Side-chain replacements in a nanobody against a bacterial HPt domain-containing protein

Target, a bacterial HPt domain-containing protein: MIDWRRVNELKDEIGEEDFGEVAEIFLEEVDEVIARLRSSPDPALYEQDMHFLKGSALNLGFRGLSEICGQNETDAANGQGHQIQLEPVFTTYEQSKLEFMTKC

Starting nanobody, numbered sequentially along the chain: QLQLQESGPGLVKPSETLSLTCTVSGGSIEFIVFYWGWIRQPPGKGLEWIGHIDYLGSPYYNPSLENRVTISVDTSKNQFSLKLSSVTAADTAVYYCARVRRVSLIFDHRGQGTLVTVSS

Structure prediction before any mutation:
Amino acid sequence: MIDWRRVNELKDEIGEEDFGEVAEIFLEEVDEVIARLRSSPDPALYEQDMHFLKGSALNLGFRGLSEICGQNETDAANGQGHQIQLEPVFTTYEQSKLEFMTKC
Amino acid sequence: QLQLQESGPGLVKPSETLSLTCTVSGGSIEFIVFYWGWIRQPPGKGLEWIGHIDYLGSPYYNPSLENRVTISVDTSKNQFSLKLSSVTAADTAVYYCARVRRVSLIFDHRGQGTLVTVSS
């Protein structure tokens, strides 16, 4: 679920002190999008939401999440947003967040 | 310590294009959780949002300006830029570049600002 090489690259790029702050911001912003997708999903926003979740996942080393959101972004961009299932996004994020918080 | 610095001409003739660059130092532009934005303050008026962009090139513009504004990003130089075409005296303002938290839209860092005067 987590690409720990990518996590360590990010720490090297921005410094360990700044990594903690940036990681907290990533999780806060992602939590807000996930909460909205759970409570008030809007397929008109799926391309935008999956773009954000994919990019956040790539930046933070959430490889499993980035793969799912990347496919969903492509499907939404191609007019196939009706096929998108959000539950895999939620499950993968929560598992990845738990692993990240436990080992970081 | 993240720093944002505006650069570009301070004087622009009417009908020409205003062009500014923001150089980001002490941090990376390549984080999707941030937008990189431009705001301005005309003399004696409040702040006006111009637009912002993520580092992958997805822009959002103030509808009142969108026909004249282009924001772009150059990740290789850790920079982003503003072009505002067909300027008039009404575009005279202090221009600031800023880092914006993507979801909350809070501006958490801002440059010192640069005055751009539109005059013949």

All structures and effects on binding described here are computed, not measured.

1. The first design replaces F with P at nanobody position 31, Y with T at 55 and V with L at 103. It ranks lower than the starting nanobody, which serves as the reference. In the reference, binder F31 in CDR1 lies against target L10, I14, V22 and F26, while binder Y55 grazes target N59. Binder V103 in CDR3 meets target E29, E32 and F52. The variant has no reliable predicted pose. Losing the aromatic ring may matter, but the three effects cannot be separated.

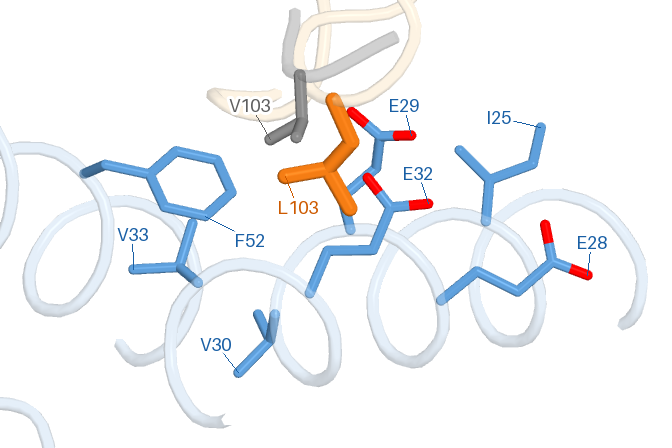
V to L at 103, overlaid on the reference pose, with the old side chain gray, the new one orange and target residues, including E29, E32 and F52, blue. Throughout, dashed lines are the polar contacts of just the one model drawn; a bond that most other predictions lack is treated as absent in the text.

2. Changing F to L at position 31 alone gives a lower rank. Leucine is still hydrophobic, but it is smaller than phenylalanine and lacks its flat face. With the rest of the starting loop unchanged, it may cover target L10, I14, V22 and F26 less well, although the modelled complex is too uncertain to show this.

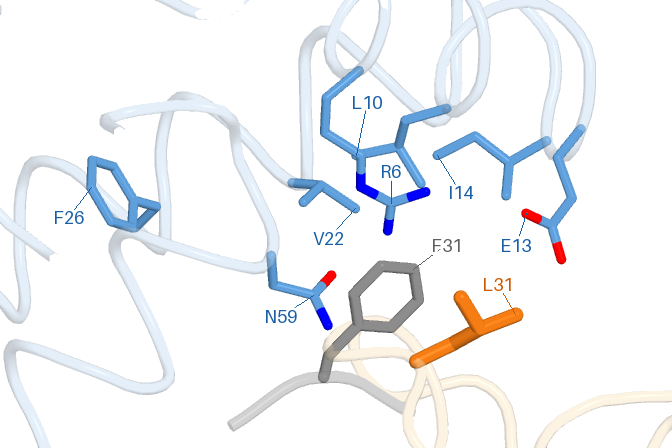
F to L at 31, among target L10, I14, V22 and F26.

3. This design combines S to L at position 28, F to L at 31 and I to V at 32, and it ranks far higher. The nanobody shifts on the target. Binder L28 reaches target E13 and I14, where serine had no lasting contact, and binder L31 lies against target N59 instead of the patch that phenylalanine covered. Binder V32 exchanges target S56 for F52, keeping the contact with G55 and the backbone hydrogen bond to N59. In CDR3, R99 gains a salt bridge to target E21, V103 a contact with target V33, and S104 a backbone hydrogen bond to target E29. Since L31 alone was unfavorable, the gain probably depends on one or both of its companions and on the new seating. All three replacements enter the reference.

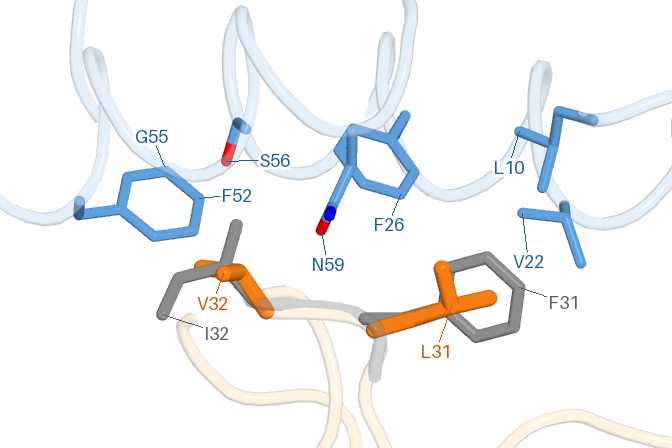
I to V at 32 and F to L at 31, with target F26, F52, G55 and N59.

4. With L to D at position 28, R to H at 101 and S to N at 104, the design ranks far lower. It cannot be placed with confidence, so any explanation rests on the old contacts. Aspartate would put a negative charge beside target E13, where leucine offered a nonpolar surface. Histidine, shorter than arginine and mostly neutral, is unlikely to preserve the salt bridge from binder R101 to target E28.

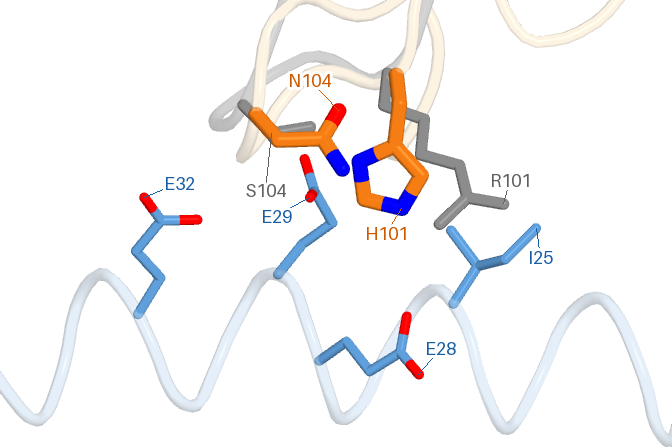
R to H at 101 and S to N at 104, overlaid on the reference pose near target I25, E28 and E29.

5. Three CDR3 replacements, R to I at position 99, R to H at 101 and S to R at 104, rank much lower together. They remove the arginines that pair with target E21 and E28, and the serine that hydrogen-bonds to target E29. No dependable pose emerges. A new arginine at 104 apparently does not compensate, which suggests that this acidic helix needs positive charge in particular places.

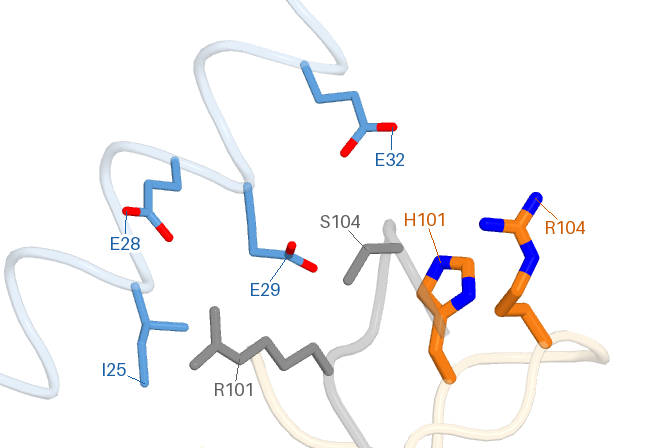
R to H at 101 and S to R at 104, superimposed on the reference pose beside target E28, E29 and E32.

6. Replacing R with Y at position 102 lowers the rank. Tyrosine keeps the backbone hydrogen bond to target E29 and the contact with F52, and it also touches target V33 and hydrogen-bonds to Q48 and D49. Binder R101 gains contact with target E29. However, binder V32 and V103 both lose target F52, and V103 also loses target V33. The new polar bonds may be worth less than the nonpolar packing that the neighbors give up.

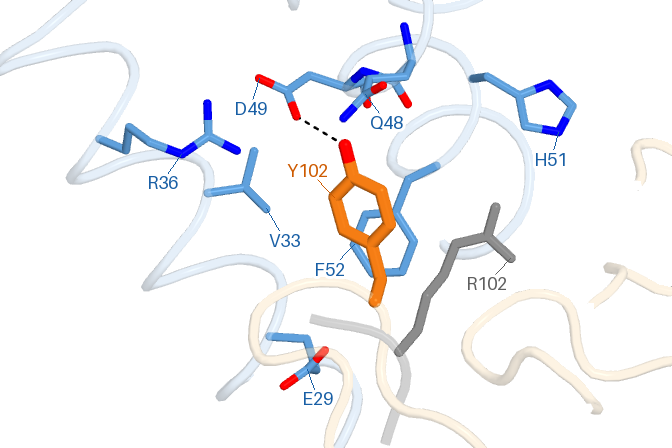
R to Y at 102, with target E29, V33, Q48, D49 and F52.

7. The next design carries R to F at position 101, V to Q at 103 and S to K at 104, and falls far below the reference. Its placement is unresolved. Phenylalanine could still lie on target I25 but cannot form a salt bridge with E28. Glutamine would bring a polar amide to the place where valine fits against target V33 and F52, and lysine lacks the short hydroxyl that serine offers target E29. Any of these could contribute.

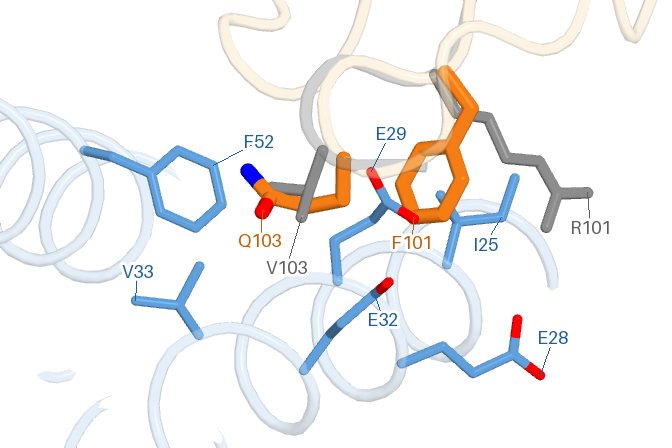
V to Q at 103 and R to F at 101, overlaid on the reference pose with target I25, E28, E29 and F52.

8. L to Q at position 56, R to G at 101 and S to G at 104 produce a far lower rank. Binder L56 only brushes target H51, whereas the side chains at 101 and 104 engage target I25, E28 and E29. Two glycines remove those side chains and may also loosen CDR3, though there is no trustworthy pose to confirm it.

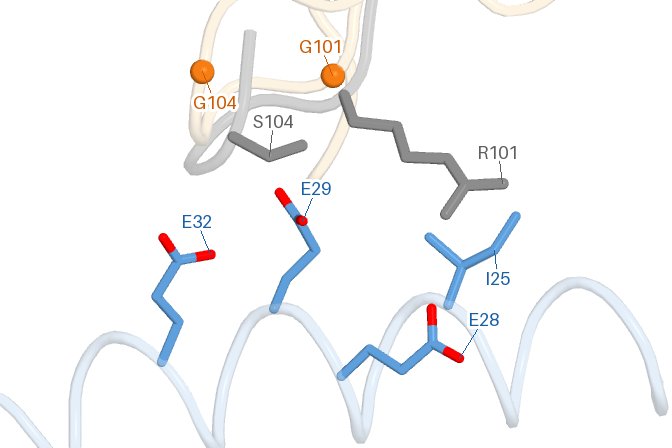
R to G at 101 and S to G at 104, set on the reference pose near target I25, E28 and E29.

9. A design with G to L at position 26, R to L at 101 and D to Y at 108 ranks much lower. Binder G26 and D108 sit at the margin, just reaching target D18 and I25 respectively, and larger residues there might crowd the interface. Leucine at 101 gives up the charge that pairs with target E28. The prediction settles on no clear arrangement, leaving both explanations open.

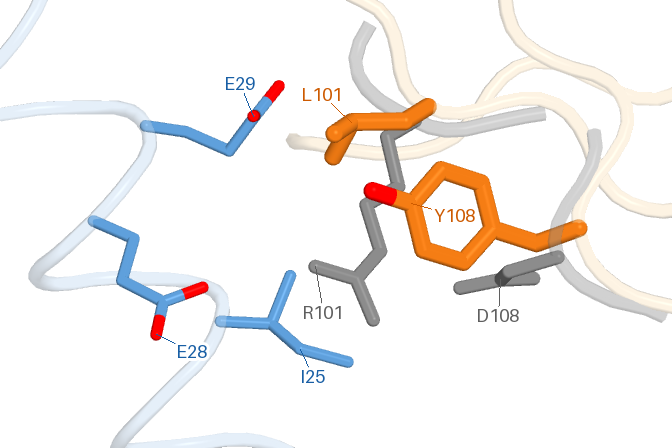
R to L at 101 and D to Y at 108, overlaid on the reference pose beside target I25, E28 and E29.

10. Combining F to Y at position 34, R to N at 102 and S to K at 104 puts the design far lower. In the reference, binder F34 rests on target I25, binder R102 on target F52, and binder S104 bonds to target E29. The variant's pose is uncertain. An added hydroxyl may suit the isoleucine poorly, asparagine may be too short to cover the ring, and lysine may not fit where serine does.

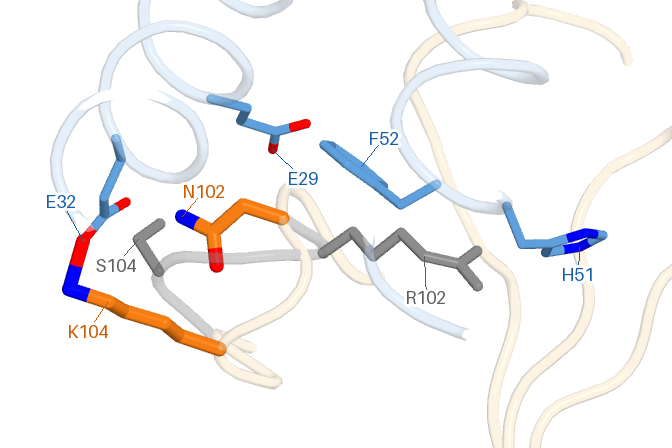
R to N at 102 and S to K at 104, with target E29, E32, H51 and F52.

11. The single replacement of L by E at position 56 ranks far higher. Where leucine in CDR2 made only a glancing contact with target H51, glutamate forms a hydrogen bond. A carboxylate is a good acceptor for the histidine ring's NH, which plausibly explains the gain. The salt bridge from binder R99 to target E21 disappears, so that pair seems dispensable. This design becomes the reference.

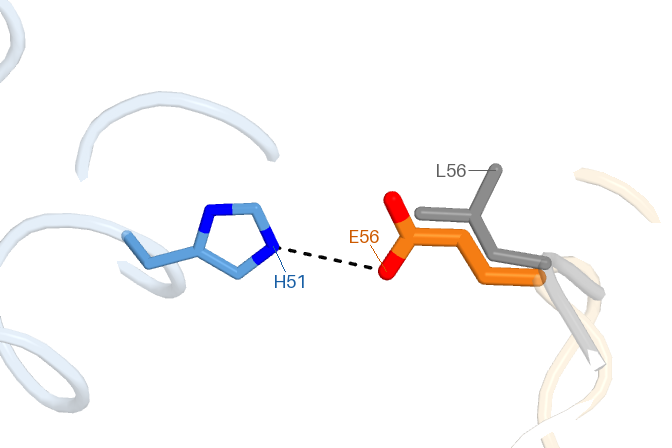
L to E at 56, beside target H51.

12. When V is changed to H at position 32, the design ranks far lower. Histidine retains target F52 and G55 and the backbone hydrogen bond to N59, but its packing moves from target N59 to S56. That small difference does not by itself explain so large a drop. A bulkier, polar ring may be poorly accommodated this close to the helix at target G55.

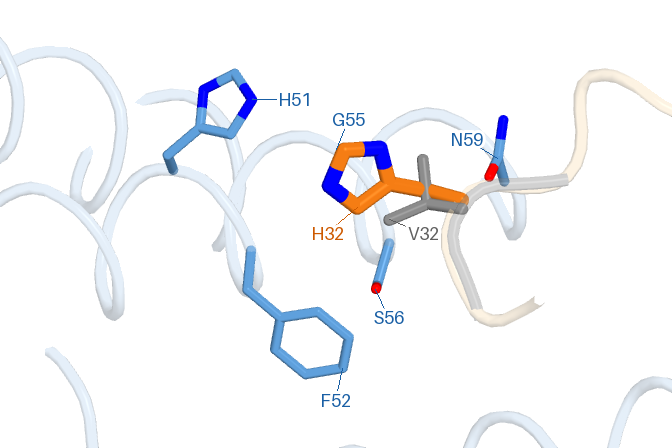
V to H at 32, with target F52, G55, S56 and N59.

13. R to K at position 101 ranks lower than the reference. Lysine makes the same kinds of contact, lying along target I25 and forming a salt bridge with E28, so no lost partner accounts for the result. Arginine's broad guanidinium group may simply offer better geometry for pairing with the carboxylate.

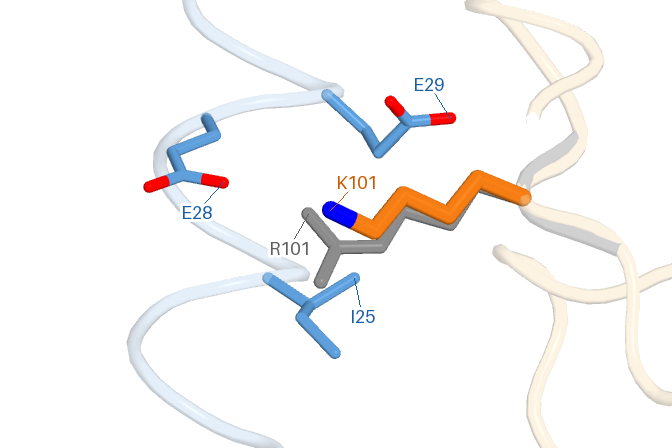
R to K at 101, near target I25, E28 and E29.

14. This design makes the replacements V to P at position 33, V to I at 103 and S to G at 104, and it ranks much lower. Binder P33 keeps target F26 and E29 but trades F52 for I25. Binder I103 holds target E29 and E32 while losing target V33 and F52. Glycine at 104 loses both hydrogen bonds to target E29. Thinner packing around F52 and fewer bonds to E29 are both plausible causes.

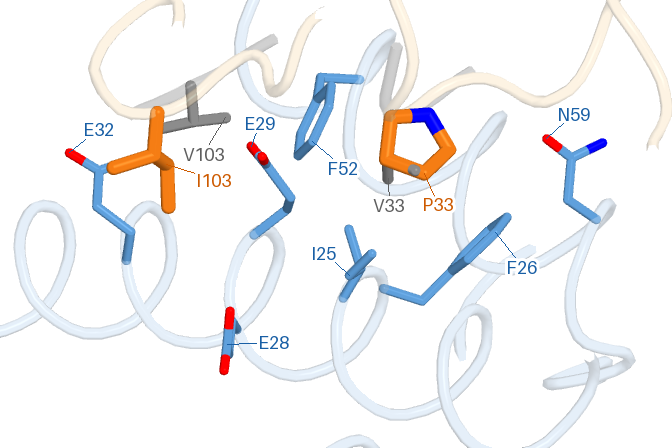
V to I at 103 and V to P at 33, with target I25, F26, E29, E32 and F52.

15. G to I at position 26, L to S at 28 and L to H at 31 together rank far lower. In the reference, binder L28 covers target E13 and I14, and binder L31 now touches target F26 as well as N59. Both leucines become polar, while isoleucine adds bulk near target I14 and D18. Loss of hydrophobic contact in CDR1 is a reasonable inference, but no reliable pose is available to check it.

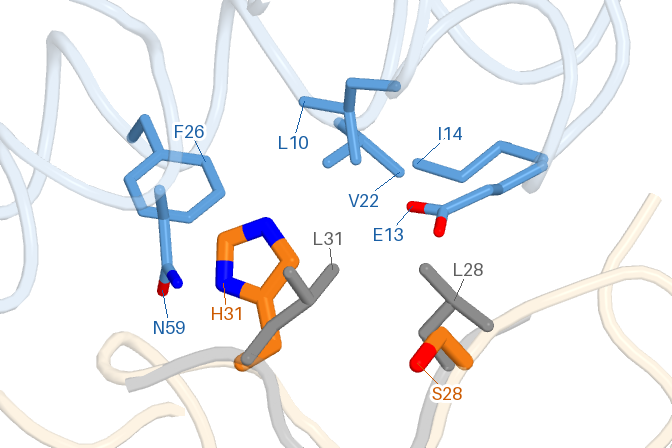
L to H at 31 and L to S at 28, superimposed on the reference pose with target E13, I14, F26 and N59.

16. With E to N at position 30, P to A at 59 and V to I at 100, the design ranks higher. Binder residue 30 skims target N59 before and after, and binder positions 59 and 100 have no persistent target contact in either form. A backbone hydrogen bond from binder Q1 to target D18 is lost. The contacts do not explain the gain, which might reflect less negative charge near an acidic target or altered loop conformations. The reference takes on all three replacements.

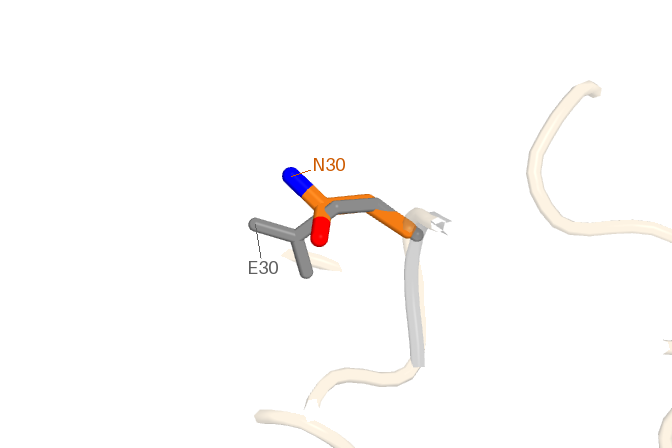
E to N at 30, with no target residue close enough to be drawn.

17. Exchanging L for I at position 31 sends the design far lower. Isoleucine keeps target F26 but loses N59, and neighboring binder V32 moves its packing from target F52 to F26. Leucine and isoleucine are isomers, so shape is the likely cause: branching next to the backbone may change how this part of CDR1 sits.

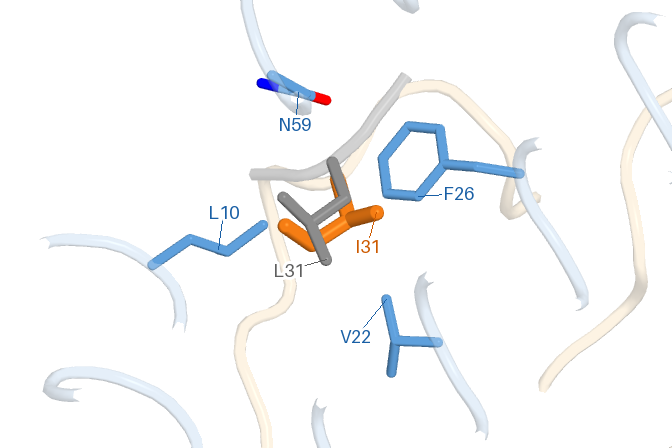
L to I at 31, among target L10, V22, F26 and N59.

18. A design bearing L to T at position 31, E to G at 56 and S to M at 104 ranks far below the reference. Its position on the target is undetermined. Threonine branches next to the backbone, as isoleucine does, and glycine and methionine remove the side-chain groups that hydrogen-bond to target H51 and E29. All three loops may therefore be affected.

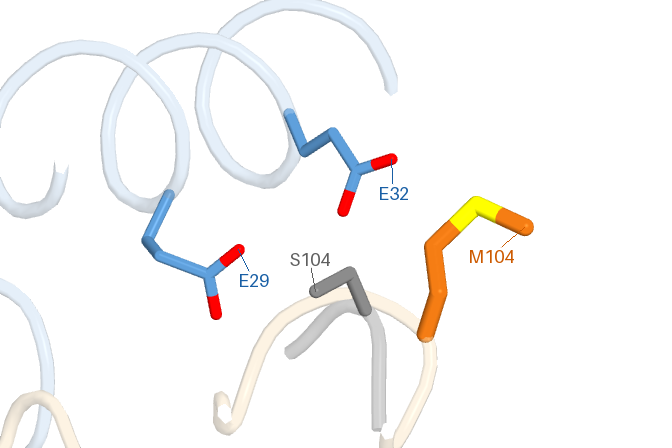
S to M at 104, overlaid on the reference pose beside target E29 and E32.

19. R to K at position 102 ranks about level with the reference, which keeps its arginine. Both residues make the backbone hydrogen bond to target E29 and lie against target F52. Either long, flexible side chain appears adequate, perhaps because this position, unlike 101, forms no salt bridge.

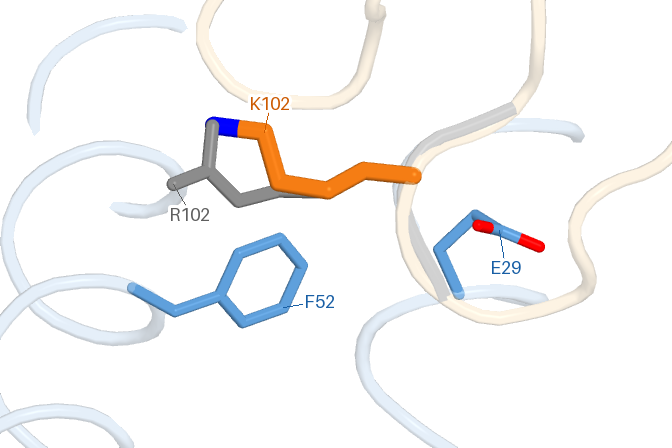
R to K at 102, with target E29 and F52.

The best design overall is design 16, which ranks far higher than the starting nanobody and has a confidently predicted interface. It carries S to L at 28, E to N at 30, F to L at 31, I to V at 32, L to E at 56, P to A at 59 and V to I at 100.

Its sequence: QLQLQESGPGLVKPSETLSLTCTVSGGLINLVVFYWGWIRQPPGKGLEWIGHIDYEGSAYYNPSLENRVTISVDTSKNQFSLKLSSVTAADTAVYYCARIRRVSLIFDHRGQGTLVTVSS

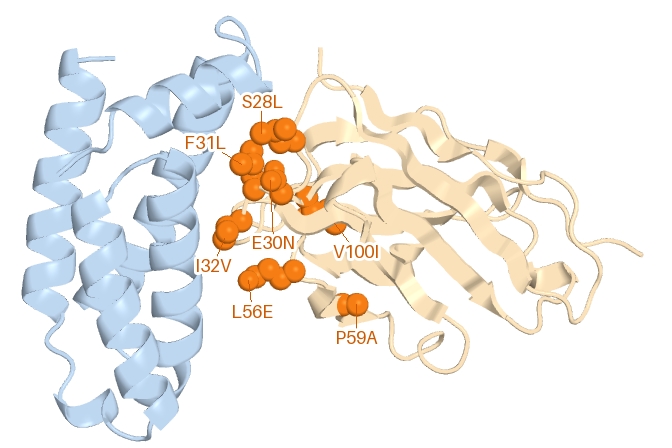
The whole final complex, with the target pale blue, the binder pale orange and the side chains that differ from the start as orange spheres.

Against this target, the predictions favor a hydrophobic CDR1 of closely defined shape. Binder L28 covers target E13 and I14, and binder L31 meets target F26 and N59. A compact valine at 32 fits against target F52 and G55, with a backbone hydrogen bond to N59. These three residues are best treated as a set. Binder V33 extends the packing over target I25, F26 and E29, and binder F34 adds to the cover of I25.

In CDR2, the predictions favor glutamate at 56 as a hydrogen-bond partner for target H51. In CDR3, they favor arginine at 101 for target I25 and E28, and arginine or lysine at 102 against target F52. Valine at 103 and serine at 104 join residue 102 in a run of backbone hydrogen bonds to target E29, although support for these two side chains comes only from combined replacements.

The single replacements to avoid, by these predictions, are isoleucine at 31, histidine at 32, lysine at 101 and tyrosine at 102. More broadly, designs rank lower when they give up packing on target F52 or remove the side chains that engage target E28 and E29, and neither a similar side chain nor an extra hydrogen bond guarantees better predicted binding.